Interviewer: This site on myotubularin related protein 7 mixes exposed hydrophobic side chains with charges of both signs. A binder has to cover the former while finding partners for the latter, and our candidate is an antibody Fv.

The target is: MEHIRTPKVENVRLVDRVSPKKAALGTLYLTATHVIFVENSPDTRKETWILHSQISTIEKQATTATGCPLLIRCKNFQIIQLIIPQERDCHDVYISLIRLARPGS

The starting design is: VH: QVQLVQSGAEVKKPGASVKVSCKASGYTSIYAVTHWVRQAPGQGLEWMGETYARIGIITYNEKFKGKATMTRDTSTSTAYMELSSLRSEDTAVYYCTIGNSRRPGDYYWGQGTLVTVSS VL: DIVMTQTPLSLSVTPGQPASISCRSSQSLVVSEDYTKLEWYLQKPGQSPKLLIYKASDRASGVPDRFSGSGSGTGFTLKISRVEAEDVGVYYCFQTFQSPYTFGGGTKLEIK

This is the structural model for those sequences.
């Protein structure tokens, strides 16, 4: 059945955990198979693709003035930190990913 | 020379459906996003939704969920929008547009398709 | 949804005189310091809309420099320094900050 009710979230920041000031601004997409982050840069159009099956944990952190942090840890030890501007969108993404990735099952 | 050519005007009875096409020529980018916009007679513009074929994502304005179905045929560079269960309130000109994300000032609009729903 | 409010609803301008159109959004459209997701369109009679301004202040390709956009946050202005006959039509502001994307109600410009 359909597990995705929030397929697109605008104005998301992808935080570089080595250089936190270098957050990339872009759009988050949820598909049946992937979490996809597309940078808003017209020159580079960098994309980050994460298979749902490669996610080990998902953590929704306390909302701050800059937004709602969402931390995704992958089975290959990759860590992806997103900042989603509205808490309702962050909750919807979190719930969708829990259902699609089934971490800790 | 980029062109968006839409299908011709349609006259439909209430309860019918209609499928509007939008063919792009002279421009094919895998990063293109197609938008649909409607304009009821004497009214302003209303965004209906968009398709991003590269990712396979369709984003609808909630107002048009269940009314509009957006699809695309990448082999012919043609976008489609189907309107179902037509009512007189669906009478409008329907526009497609395509944006070029690498040149933000380069938006291309179709000529519009008048859909008239009358009993 | 972000509500876009345009004023005035219409205006009549003598050729060669300036015109000013305001648009206000119900929330900020600023994504970053140099990136505000606001656009201005002109729909001439019987035609499709045409982009005039993007990022609140950048002119689209082929748009005369008598058109200028300004503003940040929630308040935006489109100015025409010297109105010409070809400028007749309906002007719309448009936000792409948050889905659903929304247009202002439009401002009709006529020539006296």
């Amino acid at each position: 059945m359909e597990h995705i009710r929030t397929p697109k979230v605008e104005n998301v920041r992808l935080v570089d955990r080595v250089s936190p000031k270098k957050a990339a601004l872009g759009t988050l997409y949820l598909t049946a198979t992937h979490v996809i982050f597309v940078e808003n840069s017209p020159d580079t159009r960098k994309e980050t693709w994460i298979l749902h099956s490669q996610i080990s944990t998902i953590e929704k952190q306390a909302t701050t003035a800059t937004g709602c942090p969402l931390l995704i840890r992958c089975k290959n030890f990759q860590i992806i930190q997103l900042i989603i501007p509205q808490e309702r969108d962050c909750h919807d993404v979190y719930i969708s990913l829990i259902r699609l990735a089934r971490p800790g099952s | 020379q980029v062109q968006l050519v839409q299908s011709g005007a349609e006259v439909k009875k209430p309860g019918a459906s209609v499928k509007v096409s939008c063919k792009a020529s002279g421009y094919t980018s895998i990063y293109a996003v197609t938008h649909w916009v409607r304009q009821a007679p004497g009214q302003g513009l209303e965004w209906m939704g968009e398709t991003y074929a590269r990712i396979g994502i369709i984003t609808y304005n909630e107002k048009f969920k269940g009314k509009a179905t957006m699809t695309r045929d990448t082999s012919t560079s043609t976008a489609y929008m189907e309107l179902s269960s037509l009512r007189s309130e669906d009478t409008a000109v329907y526009y497609c547009t395509i944006g070029n994300s690498r040149r933000p000032g380069d938006y291309y609009w179709g000529q519009g398709t008048l859909v008239t729903v009358s009993s | 949804d972000i509500v876009m409010t345009q004023t005035p609803l219409s205006l009549s301008v003598t050729p060669g005189q300036p015109a000013s159109i305001s648009c206000r959004s119900s929330q900020s459209l600023v994504v970053s310091e140099d990136y505000t997701k606001l656009e201005w369109y002109l729909q001439k009679p019987g035609q499709s809309p045409k982009l005039l301004i993007y990022k609140a202040s950048d002119r689209a390709s082929g748009v005369p420099d008598r058109f200028s956009g300004s503003g940040s946050g929630t308040g935006f202005t489109l100015k025409i320094s010297r109105v010409e006959a070809e400028d007749v039509g309906v002007y719309y502001c448009f936000q792409t900050f948050q889905s659903p994307y929304t247009f202002g109600g439009g401002t009709k410009l006529e020539i006296k």

Designer: All structures and binding effects here are predicted by computation rather than measured. Numbering is sequential along each chain. Binder residues carry VH or VL, and the rest are the target's.

Interviewer: The first trial is VH S101→Y + VH P104→V, in CDR-H3. What happens?

Designer: It ranks higher and becomes the parent. Serine hydrogen-bonds to R45. Tyrosine holds R45 through its backbone, lies against V38 and E47, and hydrogen-bonds to E47. Valine reaches P42, where proline has no steady contact. Either substitution could explain the gain, which comes despite a lost salt bridge between VL K37 and E10.

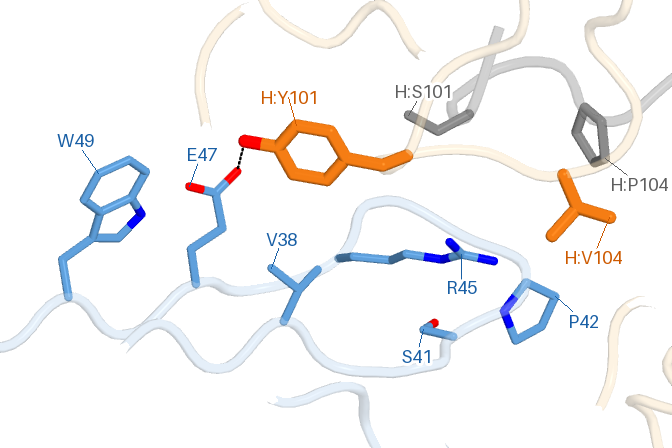
VH S101→Y + VH P104→V near V38, P42 and E47, with old side chains gray, new ones orange and target residues blue. The close-ups each come from a single predicted structure, whose polar contacts are dashed; the description keeps to bonds found in a majority of the models.

Interviewer: How about VH Y101→W + VH R102→D?

Designer: Predicted affinity falls. Tryptophan keeps V38 but loses the bonds to R45 and E47. Aspartate gives up arginine's salt bridge to E47 and hydrogen bond to the R45 backbone. Stripping E47 of two partners probably hurts.

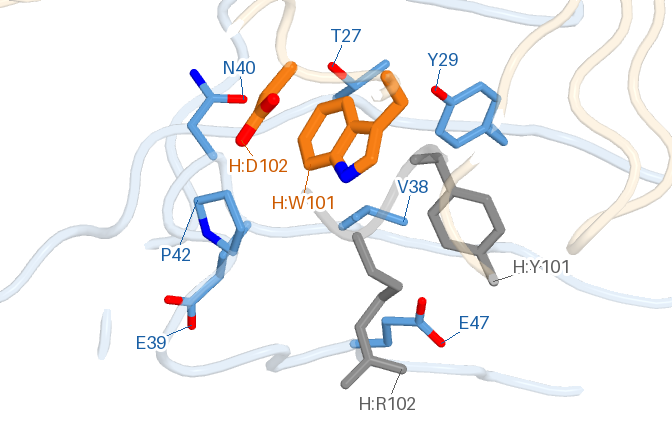
VH Y101→W + VH R102→D near V38, N40 and E47.

Interviewer: And VH Y31→F + VH T59→A?

Designer: The pair is predicted to be tolerated, without benefit, so the parent stays. Both positions only graze the target before and after, near E47 and K8 respectively, suggesting their hydroxyls contribute little.

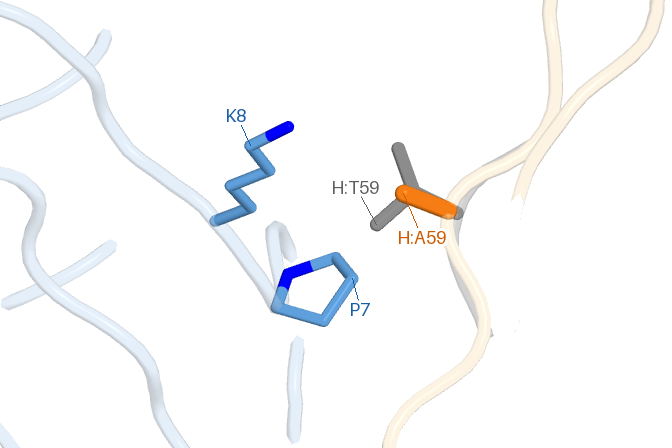
VH T59→A beside P7 and K8.

Interviewer: What does VH Y101→W + VL Y101→R do?

Designer: It ranks lower. Tryptophan again loses the E47 hydrogen bond. The VL tyrosine bonds to both K8 and E10, whereas arginine pairs with E10 but brings positive charge near K8. A neutral hydroxyl seems better suited to these opposite charges.

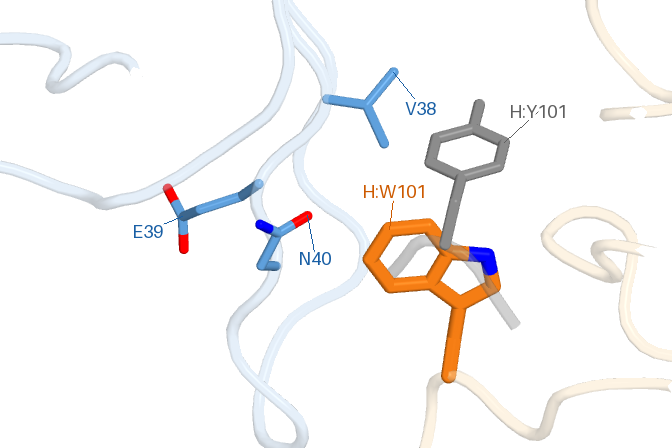
VH Y101→W beside V38, E39 and N40.

Interviewer: What about VH I58→T + VL Y35→F?

Designer: Predicted affinity rises, and both carry forward. In CDR-L1, phenylalanine gives up a hydrogen bond to R45 but extends its packing from N40 to S41 and P42. VH position 58 merely loses a glancing touch on P7. The broader loop contact may be responsible, though neither substitution is isolated.

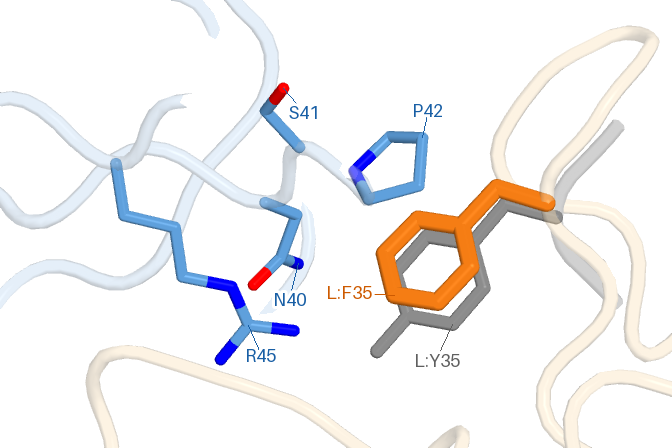
VL Y35→F near N40, S41, P42 and R45.

Interviewer: How does VH I30→T + VH Y52→N fare?

Designer: It ranks about level and is not kept. VH position 30 has no steady contact either way. Asparagine loses tyrosine's hydrogen bonds to K8 and Y29 and most of its contact with Y29. New packing elsewhere, including VH I55 against W49, may compensate.

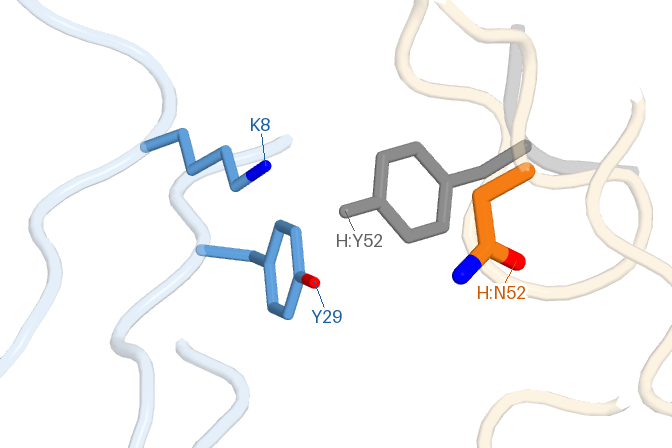
VH Y52→N beside K8 and Y29.

Interviewer: And VL F97→M + VL S99→T, in CDR-L3?

Designer: That is predicted to be damaging. Threonine preserves serine's bonds to E10, but methionine only brushes N11, where the ring rests in the parent. VL Y101 also loses its bond to E10, and either loss could matter.

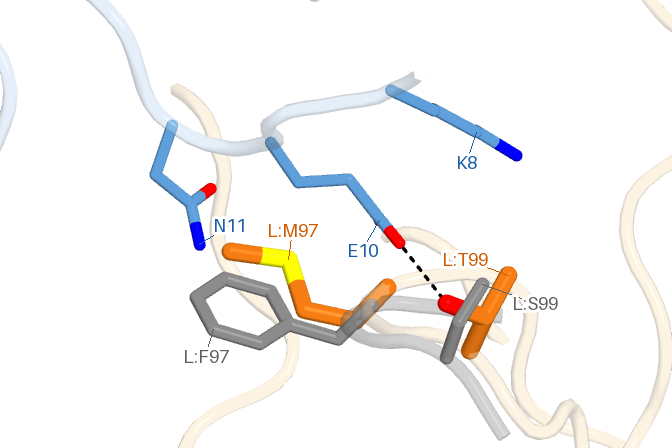
VL F97→M + VL S99→T near K8, E10 and N11.

Interviewer: What comes of VL F97→L + VL Y101→K?

Designer: Predicted affinity falls sharply. Leucine hardly reaches N11, and lysine replaces tyrosine's bonds to K8 and E10 with no stable contact. A nearby glutamate evidently does not guarantee a salt bridge.

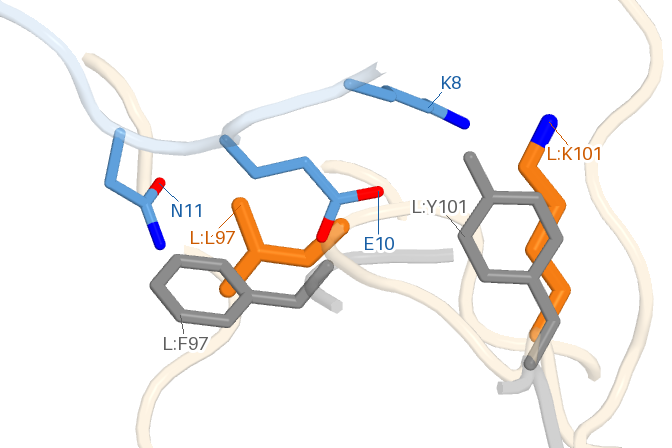
VL F97→L + VL Y101→K near K8, E10 and N11.

Interviewer: How about VH I55→S + VH Y101→R?

Designer: It ranks far lower. In the parent, isoleucine covers Y29 and I36 while tyrosine engages V38 and E47. Removing both packing surfaces is plausibly costly, but the variant cannot be placed reliably, so its contacts are unknown.

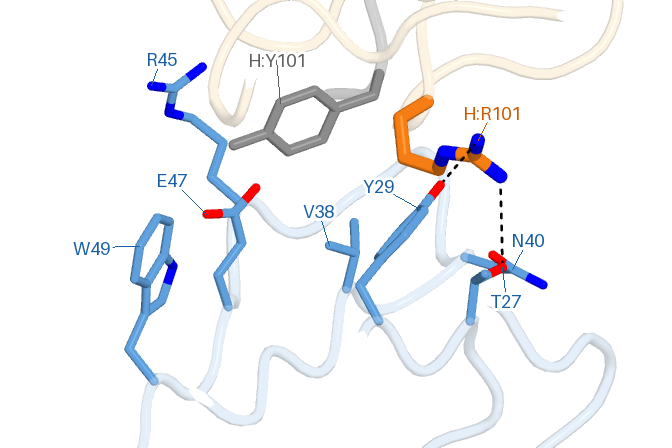
VH Y101→R near V38, R45 and E47.

Interviewer: What happens with VH Y31→L + VL F97→M + VL S99→A?

Designer: This trial is predicted to be severely damaging. It removes the ring against N11, the serine hydroxyl bonded to E10, and a tyrosine that skims E47. The binding geometry is too uncertain to apportion blame.

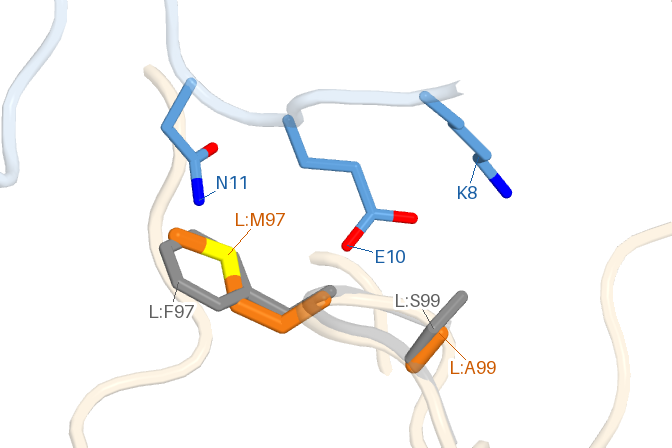
VL F97→M + VL S99→A overlaid on the parent's pose, near K8, E10 and N11.

Interviewer: And VH R102→L + VL V31→T?

Designer: Predicted affinity falls steeply. Threonine keeps valine's contact with L25. Leucine still touches R45 but can neither bond to its backbone nor pair with E47, and neighboring VH Y101 loses contacts too. Those polar interactions are the likelier cause.

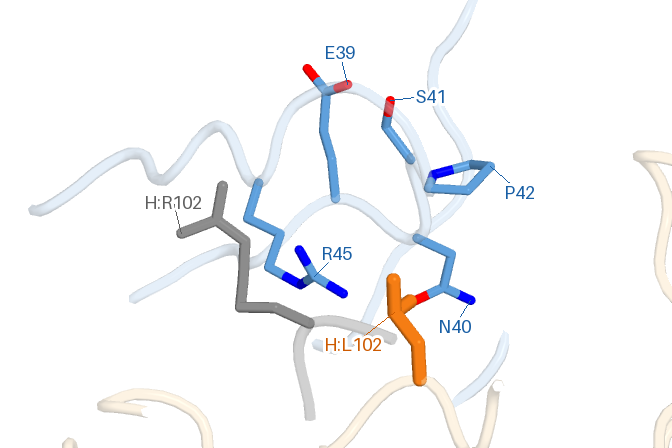
VH R102→L near N40, P42 and R45.

Interviewer: What of VH I57→L + VL S99→K?

Designer: It ranks far below the parent. Isoleucine fits against P7 and Y29, and serine bonds to E10. Different branching or lysine's length might disturb those fits, but there is no dependable pose to confirm it.

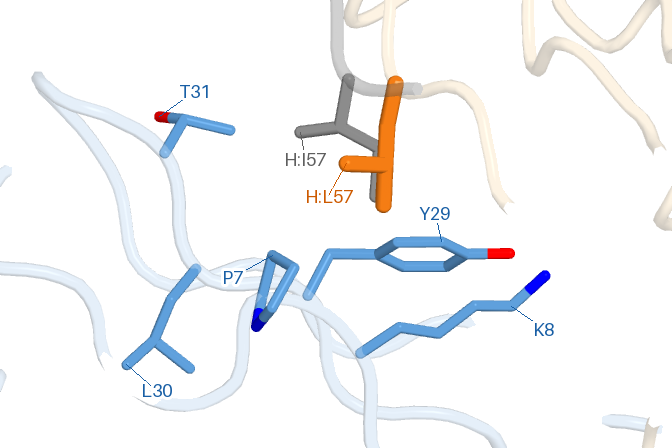
VH I57→L near P7, Y29 and T31.

Interviewer: How does VH I57→T + VH Y101→M compare?

Designer: It also ranks much lower. Threonine keeps Y29 but loses P7. Methionine retains V38 and the backbone bond to R45, yet cannot replace tyrosine's bond to E47. Hydrophobic contact alone may be insufficient there.

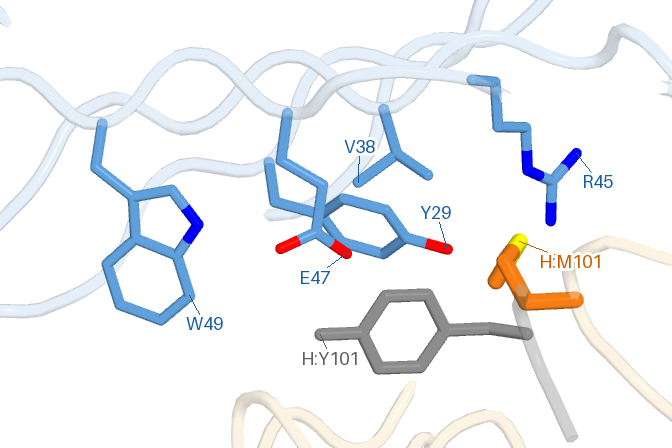
VH Y101→M near Y29, V38, R45 and E47.

Interviewer: What about VH Y52→N + VH I57→V + VH R102→Y?

Designer: The combination is predicted to be advantageous and becomes the parent. The new tyrosine trades arginine's salt bridge for a hydrogen bond to E47, keeps the R45 backbone bond, and adds packing against V38. Valine retains P7 and Y29, while asparagine again sheds the bonds to K8 and Y29. Added packing with polar partners preserved may explain the gain, but no substitution earns sole credit.

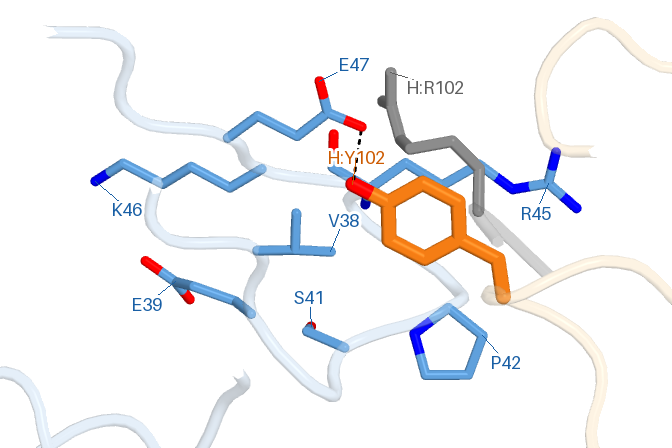
VH R102→Y near V38, R45 and E47.

Interviewer: And VH Y101→W + VL F35→H?

Designer: Predicted affinity falls a long way. Tryptophan makes no lasting contact, forfeiting V38 and E47, and histidine leaves N40 to brush L25. VH Y102 also loses both hydrogen bonds, suggesting that the adjacent tyrosines support each other.

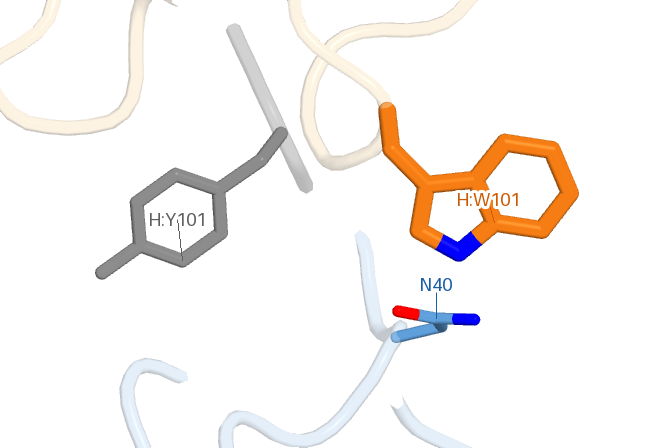
VH Y101→W with N40.

Interviewer: What does VH Y101→H + VL Y101→I give?

Designer: It ranks far lower. Histidine only skims V38 and loses the E47 bond, isoleucine loses the bonds to K8 and E10, and the binder shifts on the target. Two anchors probably weaken together.

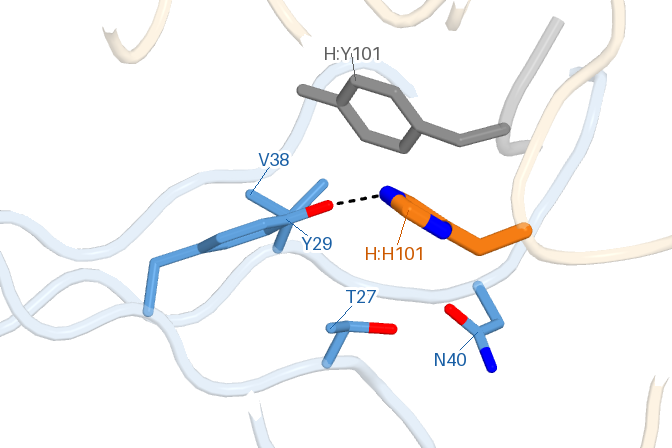
VH Y101→H near Y29, V38 and N40.

Interviewer: Which design is best overall?

Designer: The one carrying VH Y52→N + VH I57→V + VH I58→T + VH S101→Y + VH R102→Y + VH P104→V + VL Y35→F. It ranks far above the start, with a confidently predicted interface.

Its sequence is: VH: QVQLVQSGAEVKKPGASVKVSCKASGYTSIYAVTHWVRQAPGQGLEWMGETNARIGVTTYNEKFKGKATMTRDTSTSTAYMELSSLRSEDTAVYYCTIGNYYRVGDYYWGQGTLVTVSS VL: DIVMTQTPLSLSVTPGQPASISCRSSQSLVVSEDFTKLEWYLQKPGQSPKLLIYKASDRASGVPDRFSGSGSGTGFTLKISRVEAEDVGVYYCFQTFQSPYTFGGGTKLEIK

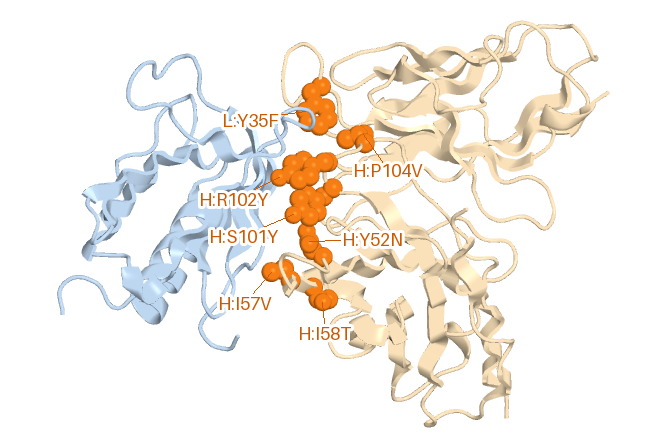
The final complex, with the target pale blue, the binder pale orange and substituted side chains as orange spheres.

Interviewer: So what does this target want from a binder?

Designer: The predictions favor side chains that both pack and hydrogen-bond: VH Y101 and VH Y102 at V38 and E47, and VL Y101 at K8 and E10. Around them, they favor branched hydrophobic residues at VH 55 and VH 57 over Y29, phenylalanine at VL 35 against N40, and keeping VL F97 and the small, polar VL S99 near N11 and E10. VH E50, VH R54 and VL K37 supply salt bridges to K8, E47 and E10 respectively.

Since the substitutions come in groups, individual preferences are inferences. Still, the predictions argue against replacing tyrosine at position 101 of either chain, whether with another ring in VH or a positive charge in VL, and against leaving VH 102 unable to donate a hydrogen bond to E47.